User: What surface does this minibinder cover on its target, a rubrerythrin diiron-binding domain-containing protein from Candidatus Thorarchaeota?

Target sequence: MNLGTTGAIFTFALEREAKIGSFYSKYTELISNSSLRDAFELLMKEHEKRTRLLNRFRRENVTEMILEPIHDFDSEPFDIEITTPDTPDDSSLQENAIRIEESSQSFFMKASEKTTFLPEVSDEFKRLSTKAEKHISLLKSIS

Starting binder: SPLFTDEEIDELVAIAMDRRNGRISRFPDSALAAFKRMTDEDLTRFFKGFNEAALAAAEAERRQ

The two are predicted to dock like this:
């Protein structure tokens, strides 16, 4: 789907967050490795913070979010697709979490680039992208 | 039920297109008031509908 407005970008971001929250909620307790489980608990809290932030920014900026067209922003590459077996192991859950955070990093980077006409919004998207990069490093450090 | 009819959405799209094309336009006070009372779920439905209407309007404009 083409994201043709800033409001559509925020709404799609929140749909992504719902799937991310569902992933961490469903799988965190299945993790055997305590360091990986602690990372998942942290990432669930970070997801909750992002959701509150995205809802707040959308609400505070409604009229600005319908003014400027967004071009060349297809949502399809950023859809959350989780493919785990019925009884996933730690390695597969870690790989899915890394993939989710890599997708978040690239999505928020592009969202920042497409919203420069709203500097406060653009800066926040860039901050979220940078946090996702740190989350990727955290996850990759666990063995 | 939606906070805006399809006709009201089309009006908001027309206002946004006018402002994008450099014409000075402002949102009706009733729309601004509605935005303030929308829940997060209302905003989700609103922006999905608005995006569809805006893309359709841009497509129709290209066909002229």
């Amino acid at each position: 789907m083409n994201l043709g407005t800033t409001g559509a970008i925020f709404t799609f971001a929140l749909e992504r967050e719902a799937k991310i929250g569902s992933f961490y909620s469903k799988y965190t307790e299945l993790i055997s490795n305590s360091s990986l489980r602690d990372a998942f608990e942290l990432l669930m809290k970070e997801h909750e913070k992002r959701t509150r932030l995205l809802n707040r920014f959308r609400r505070e900026n409604v009229t600005e979010m319908i003014l400027e067209p967004i071009h060349d922003f297809d949502s399809e590459p950023f859809d959350i697709e989780i493919t785990t077996p019925d009884t996933p192991d730690d390695s597969s859950l870690q790989e899915n979490a890394i993939r989710i955070e890599e997708s978040s990093q690239s999505f928020f980077m592009k969202a920042s680039e497409k919203t420069t006409f709203l500097p406060e919004v653009s800066d926040e998207f860039k901050r979220l992208s940078t946090k996702a990069e740190k989350h990727i490093s955290l996850l990759k450090s666990i063995s | 039920s939606p906070l805006f009819t399809d006709e009201e959405i089309d009006e908001l799209v027309a206002i946004a297109m006018d402002r994008r094309n450099g014409r000075i336009s402002r949102f009706p006070d009733s729309a601004l008031a509605a935005f303030k009372r929308m829940t997060d779920e209302d905003l989700t439905r609103f922006f999905k509908g608005f995006n569809e209407a805006a893309l359709a309007a841009a497509e129709a404009e290209r066909r002229q």

Advisor: It covers the target's N-terminal loop and the helix bearing Thr11 and Glu15, along with a helical stretch around Arg58, Arg59 and Val62 and the following loop, which presents Ile66 and Leu67. The 64-residue binder makes most of its contacts through its third helix. All structures and all gains or losses in binding described here are computed, with no measurement to confirm them.

User: With the starting binder as the working design, what does p.Met38Asp/p.Phe47Tyr do?

Advisor: This mutant ranks far lower. Originally, the backbone of binder loop residue Met38 hydrogen-bonds to target Arg59, while Phe47 in helix 3 nestles among target Gly7, Arg58, Val62, Met65 and Ile66. The mutant cannot be placed reliably. Burying a tyrosine hydroxyl in that largely nonpolar site may be costly, but neither substitution is tested alone.

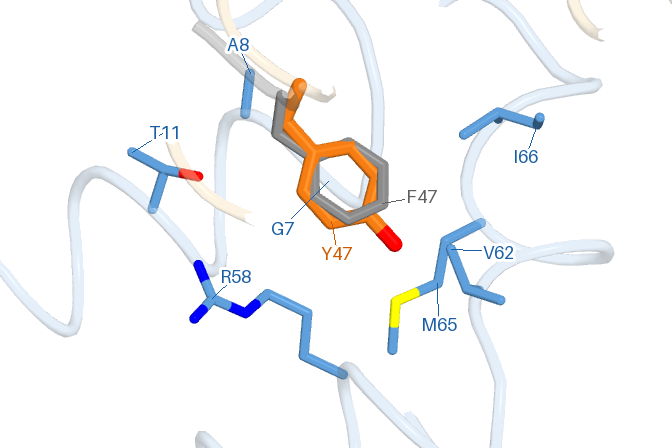
Binder p.Phe47Tyr is shown with the old side chain gray, the new one orange, and target residues including Arg58, Val62 and Ile66 blue. Each close-up shows one of several predicted models, with close polar atoms joined by dashes; some don't hold up in repeat predictions, and the text doesn't count them.

User: What about p.Leu55Met?

Advisor: Predicted affinity is essentially unchanged, so leucine stays. Both side chains rest against target Asn2 from helix 3, suggesting that either flexible hydrophobic group can supply this contact.

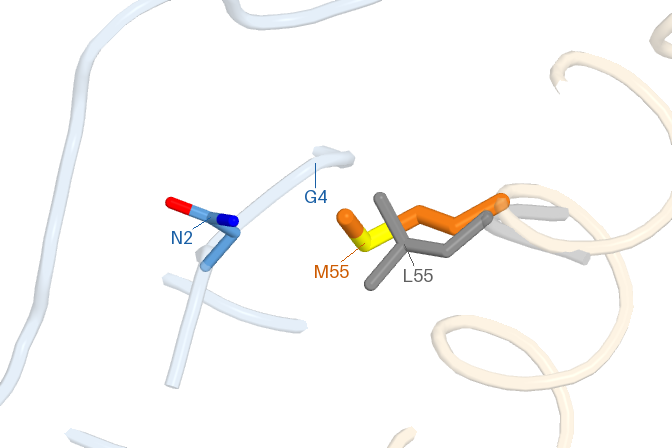
Binder p.Leu55Met appears beside target Asn2 and Gly4.

User: How does p.Leu43Phe fare?

Advisor: It is far inferior by the score. Binder Leu43, in helix 3, lies against target Arg59, whose hydrocarbon stem offers a nonpolar surface. With phenylalanine the binding arrangement is uncertain, so contacts cannot explain the drop.

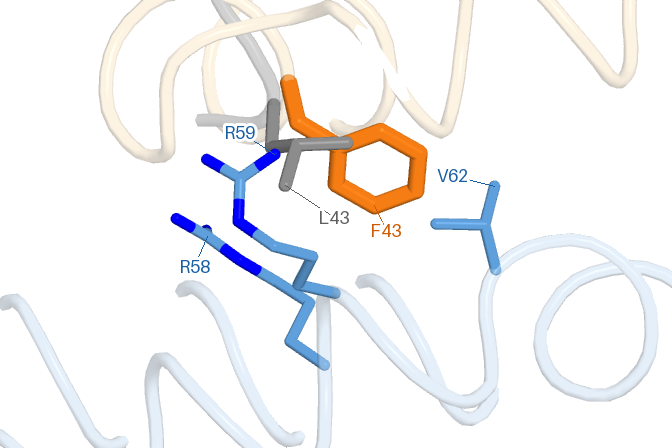
Binder p.Leu43Phe is overlaid on the earlier pose near target Arg58, Arg59 and Val62.

User: And p.Phe46Lys/p.Lys48Met?

Advisor: Predicted affinity is much lower. In the working design's third helix, Phe46 covers target Ile66, and Lys48 touches target Thr11 and forms a salt bridge with Glu15. No dependable complex emerges for the mutant. It puts a charge at a hydrophobic contact and removes one from an ion pair, and either could hurt.

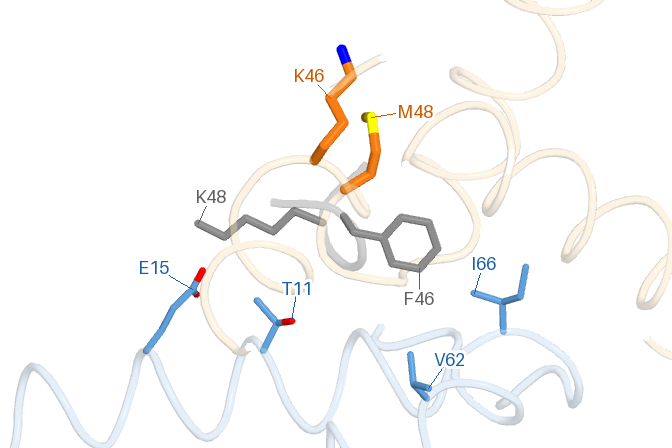
Binder p.Phe46Lys/p.Lys48Met is shown with target Thr11, Glu15, Val62 and Ile66.

User: What happens with p.Leu43Val?

Advisor: It ranks far lower, and its placement is unreliable. Valine is shorter than leucine and less favorable in helices, so it might lose the contact with target Arg59 or unsettle binder helix 3.

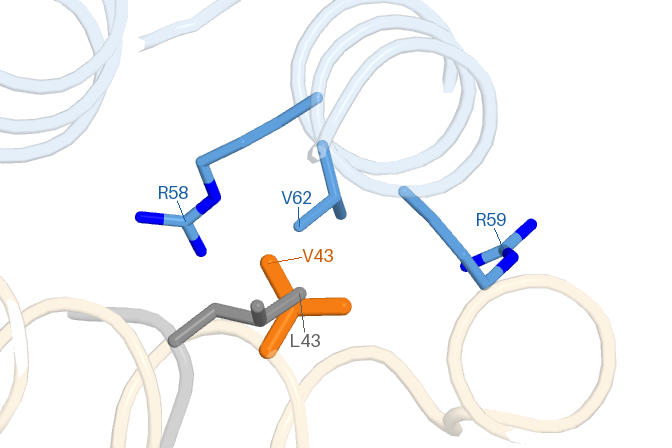
Binder p.Leu43Val appears with target Arg58, Arg59 and Val62.

User: What does p.Leu43Arg/p.Phe50Leu give?

Advisor: The pair is markedly inferior by the score, with no trustworthy bound model. Binder Leu43 originally meets target Arg59, and Phe50, further along helix 3, meets target Thr5 and Ile66. Repulsion between arginines and reduced hydrophobic coverage are both plausible, but cannot be separated here.

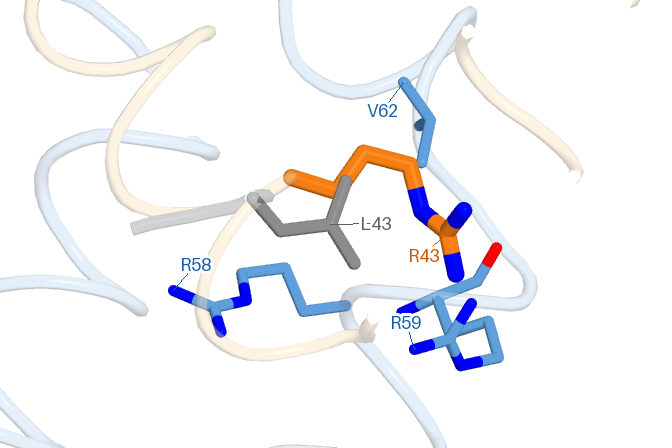
Binder p.Leu43Arg is superimposed on the earlier pose beside target Arg58, Arg59 and Val62.

User: How about p.Asn51Asp?

Advisor: Predicted affinity is lower. Binder Asn51, in helix 3, hydrogen-bonds to the backbone of target Asn2 and Gly4. Aspartate bonds to target Thr5 instead and still touches Ala8, while binder Thr44 loses contact with target Thr11. An amide can both donate and accept hydrogen bonds, which probably suits this loop better than a carboxylate that only accepts them.

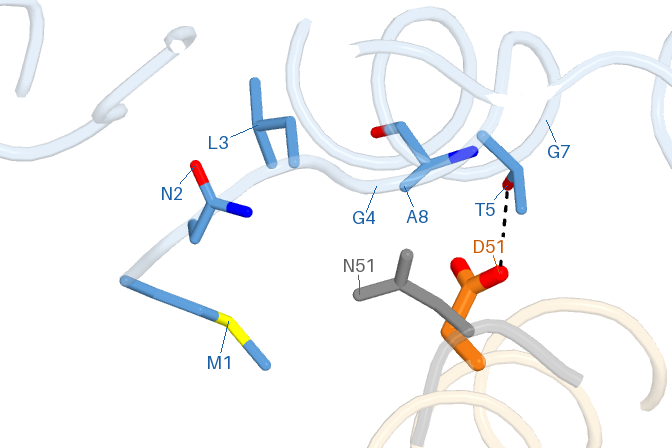
Binder p.Asn51Asp is shown among target Asn2, Gly4, Thr5 and Ala8.

User: Where does p.Leu43Lys rank?

Advisor: Far lower than the working design. Leucine's nonpolar contact with target Arg59 gives way to an unresolved binding arrangement. A positive charge may be unwelcome beside the target's arginines, although uncharged replacements also fare poorly, so charge cannot be the whole explanation.

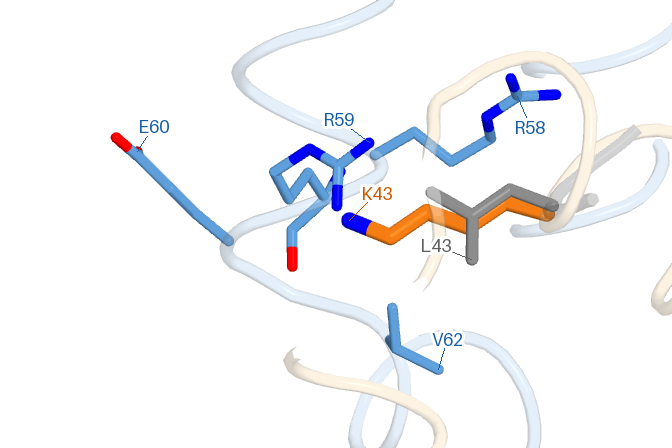
Binder p.Leu43Lys is laid onto the earlier pose near target Arg58, Arg59, Glu60 and Val62.

User: What is the result of p.Arg19Ile/p.Phe46His?

Advisor: This mutant is far inferior by the score, and its position on the target is uncertain. Beforehand, binder Arg19 in helix 1 leans on target Leu67, and binder Phe46 on target Ile66. The smaller, more polar histidine may cover that hydrophobic loop poorly, though the isoleucine could also contribute.

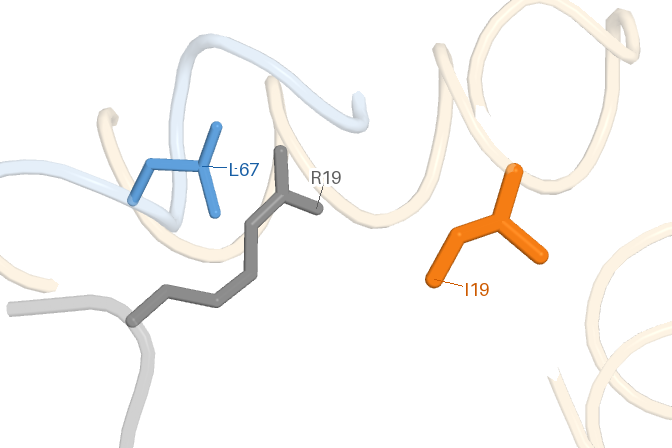
Binder p.Arg19Ile is overlaid on the earlier pose next to target Leu67.

User: And p.Phe27Leu?

Advisor: Predicted affinity is much higher, and this becomes the working design. Leucine in this binder loop keeps phenylalanine's contacts with target Thr63, Ile66 and Leu67. Elsewhere, binder Arg19 gains a salt bridge to target Glu68, binder Arg20 a hydrogen bond to the backbone of target Gly4, and binder Phe35 a contact with target Ile66. The smaller hydrophobic side chain may let its neighbors settle closer to the target.

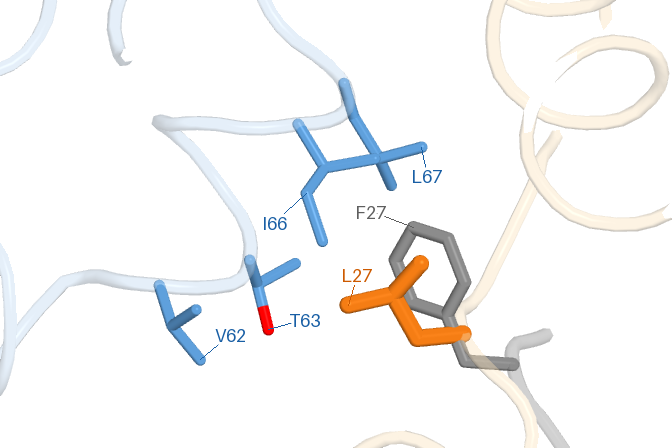
Binder p.Phe27Leu appears with target Val62, Thr63, Ile66 and Leu67.

User: How does p.Lys36Arg/p.Ala58Glu compare?

Advisor: It ranks higher, and both substitutions are carried forward. Binder position 36, in helix 2, only grazes target Arg59 with either side chain. In helix 3, binder Glu58 brushes target His71, where alanine has no stable contact. Binder Leu43 also loosens from target Arg59. These contacts do not explain the gain.

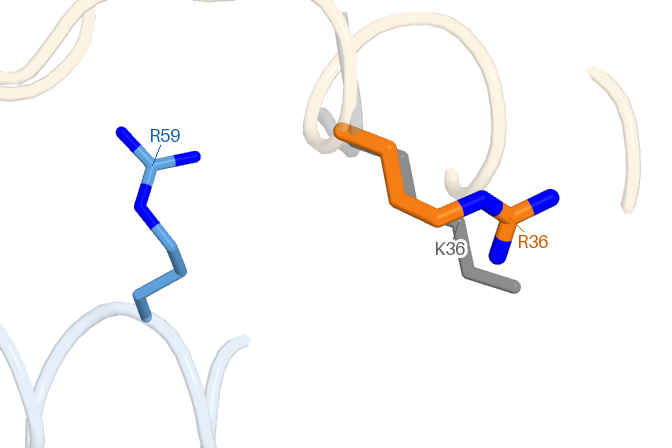
Binder p.Lys36Arg is shown near target Arg59.

User: What about p.Leu32Phe/p.Lys48Val?

Advisor: Predicted affinity is much lower. In binder helix 2, Phe32 makes firmer contact with target Thr63 than leucine does. However, binder Val48 cannot keep lysine's salt bridge to target Glu15 and scarcely reaches that residue or Thr11. Binder Asn51 also loses a bond to the target Thr5 backbone, and binder Leu55 its contact with target Gly4. The missing ion pair is a plausible cause, though it is not isolated.

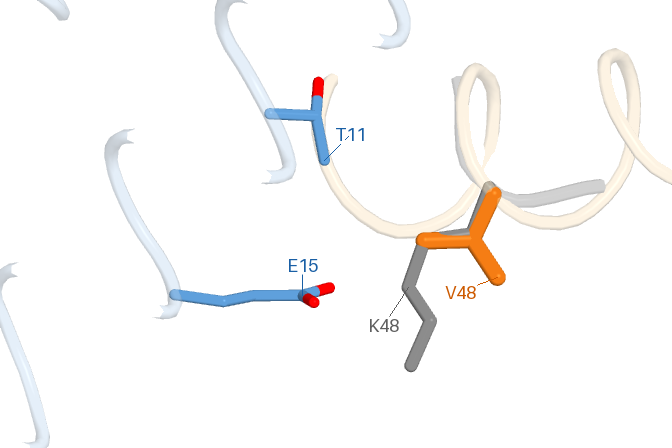
Binder p.Lys48Val appears opposite target Thr11 and Glu15.

User: What does p.Leu43Tyr/p.Gly49Arg do?

Advisor: It is superior by the score, so both helix 3 substitutions join the working design. Binder Leu43 by now only skims target Arg58 and Arg59, whereas tyrosine lies against both and against Val62. Binder position 49 has no lasting target contact before or after.

Binder helix 1 changes partners too: Ala16 and Arg19 gain contact with target Ile66, and Arg20 bonds to that residue's backbone. In exchange, binder Arg19 loses its bridge to target Glu68, and binder Arg20 its links to target Gly4 and Pro69. A ring with a polar group may suit the target's arginines, but tyrosine cannot take sole credit. The phenylalanine mutant has a different background, so it does not isolate the hydroxyl's role.

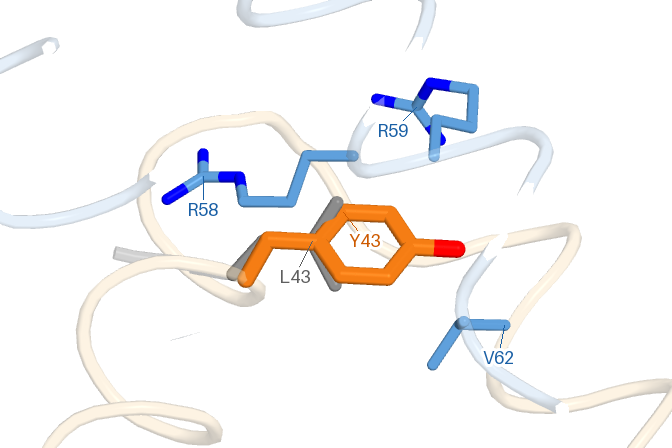
Binder p.Leu43Tyr is shown beside target Arg58, Arg59 and Val62.

User: How does p.Leu27Glu/p.Ala54Leu fare?

Advisor: It ranks lower. Binder Leu27 sits against target Thr63 and Ile66, which glutamate hardly touches, plausibly because a charge suits that patch poorly. In helix 3, binder Ala54 grazes target Thr5, and leucine merely adds a glancing contact with Gly4. Binder Arg20 regains target Gly4 and Pro69, but binder Arg19, Phe47 and Asn51 lose their links to target Ile66, Val62 and Thr5, respectively. Either substitution may contribute.

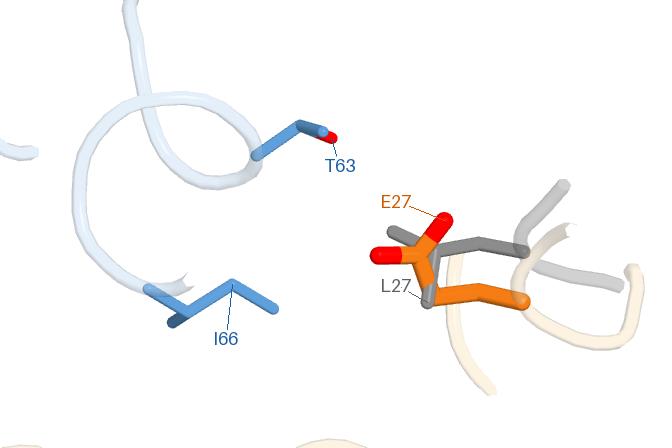
Binder p.Leu27Glu appears near target Thr63 and Ile66.

User: And p.Tyr43His?

Advisor: The two rank about level, and tyrosine stays. Histidine keeps the contact with target Arg59 but gives up those with Arg58 and Val62. This suggests that a polar ring against target Arg59 is enough in this background.

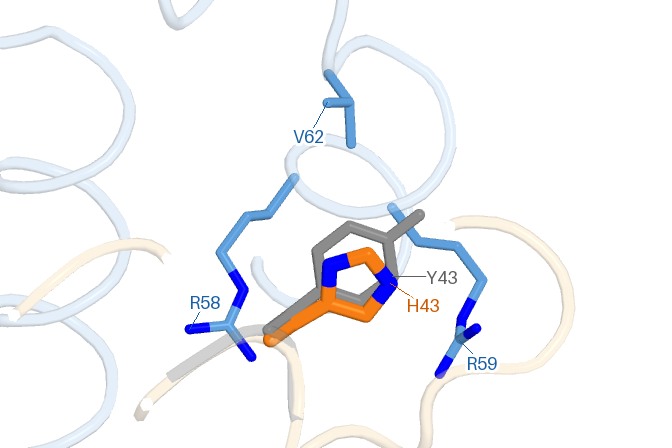
Binder p.Tyr43His is shown with target Arg58, Arg59 and Val62.

User: What happens with p.Thr44Lys?

Advisor: By the score, it is far inferior. Binder Thr44, in helix 3, fits against target Thr11 and hydrogen-bonds to target Arg58. Lysine instead lies along target Glu15, while binder Asn51 gains packing against target Thr5. A long, positive side chain probably cannot replace a compact hydroxyl-bearing one beside an arginine.

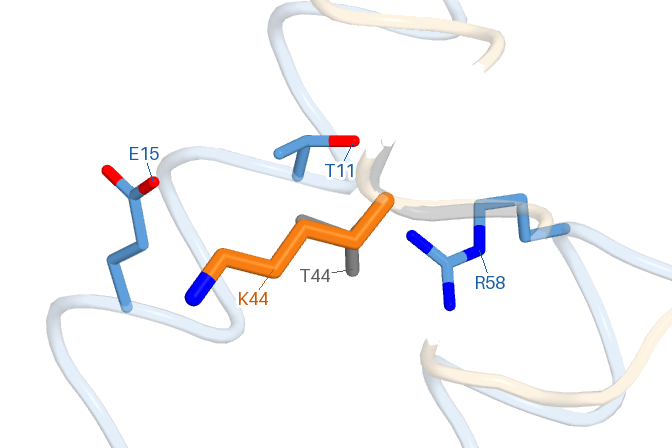
Binder p.Thr44Lys appears among target Thr11, Glu15 and Arg58.

User: What about p.Glu58Arg in the binder?

Advisor: Predicted affinity stays about the same, so glutamate is retained. It only brushes target Pro69 and His71, whereas arginine rests on His71 and hydrogen-bonds to it and to the backbone of target Gly4 and Ile70. The cost of ordering and desolvating a flexible side chain may cancel these gains.

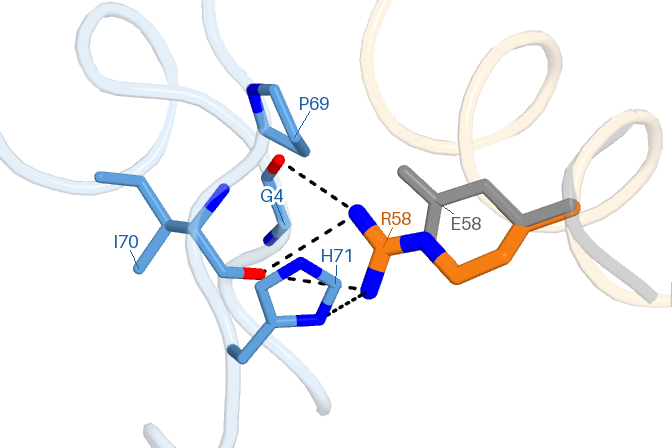
Binder p.Glu58Arg is shown near target Gly4, Pro69, Ile70 and His71.

User: How does p.Arg20His/p.Asn51Gln compare?

Advisor: It ranks far lower. Binder His20 keeps arginine's bond to the target Ile66 backbone but loses the packing there. Binder Gln51 retains target Asn2 and Ala8 and reaches Met1, yet drops asparagine's bonds to the backbone of target Gly4 and Thr5.

Binder Phe47 gains contact with target Thr11 and Ile66, and binder Leu55 with target Met1, while binder Leu27, Tyr43 and Thr44 slip from target Thr63, Arg58 and Thr11, respectively. Glutamine's extra length may disturb the fit, although histidine could share the blame.

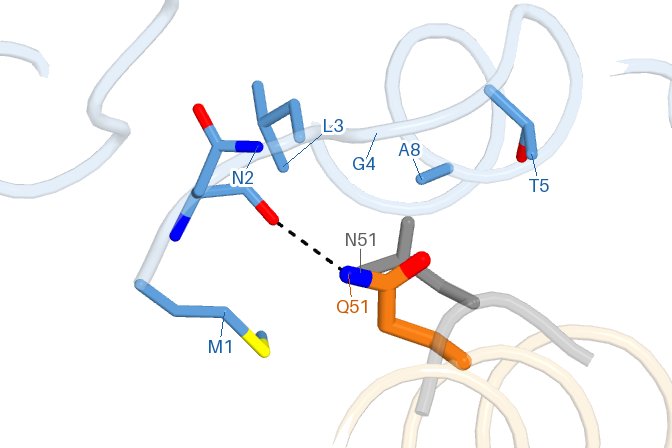
Binder p.Asn51Gln appears beside target Met1, Asn2, Gly4, Thr5 and Ala8.

User: Which design ranks highest overall?

Advisor: The working design carrying p.Phe27Leu/p.Lys36Arg/p.Leu43Tyr/p.Gly49Arg/p.Ala58Glu. Its predicted affinity is much higher than the starting binder's, and its interface is modelled with confidence.

Final sequence: SPLFTDEEIDELVAIAMDRRNGRISRLPDSALAAFRRMTDEDYTRFFKRFNEAALAAEEAERRQ

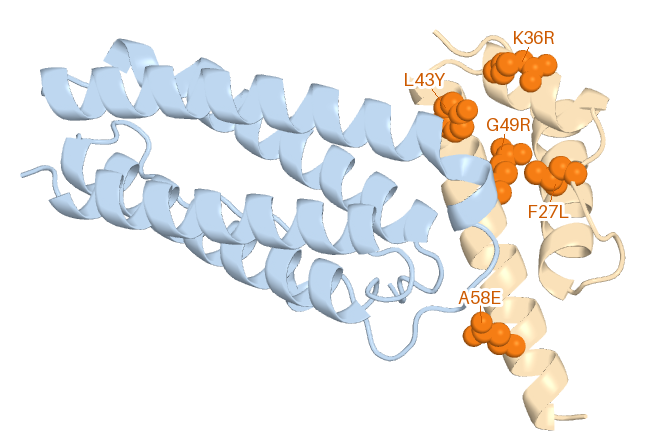
The whole final complex shows the target in pale blue and the binder in pale orange, with side chains that differ from the start as orange spheres.

User: What does this target want from a binder?

Advisor: The predictions favor hydrophobic coverage of target Val62, Thr63, Met65 and Ile66, supplied by binder Leu27, Phe35, Phe46, Phe47 and Phe50, with Ala16, Arg19 and Arg20 alongside. Leucine in place of phenylalanine at binder position 27 is the only gain traceable to a single substitution.

Around that patch, they favor closely fitted polar groups: binder Asn51 for the target's N-terminal backbone, binder Thr44 for target Thr11 and Arg58, and probably binder Lys48 for target Glu15. Binder Asp40 forms a salt bridge with target Arg59, though no mutant tests it. At binder position 43, tyrosine and histidine serve about equally in the final background.

The predictions argue against aspartate at binder position 51, lysine at 44 and, at least in the starting background, lysine, valine or phenylalanine at 43. Paired substitutions also caution against making binder positions 27, 46 or 47 more polar, or removing the charge at 48. Binder positions 55 and 58 appear more tolerant, and extra contacts at that edge need not raise predicted affinity.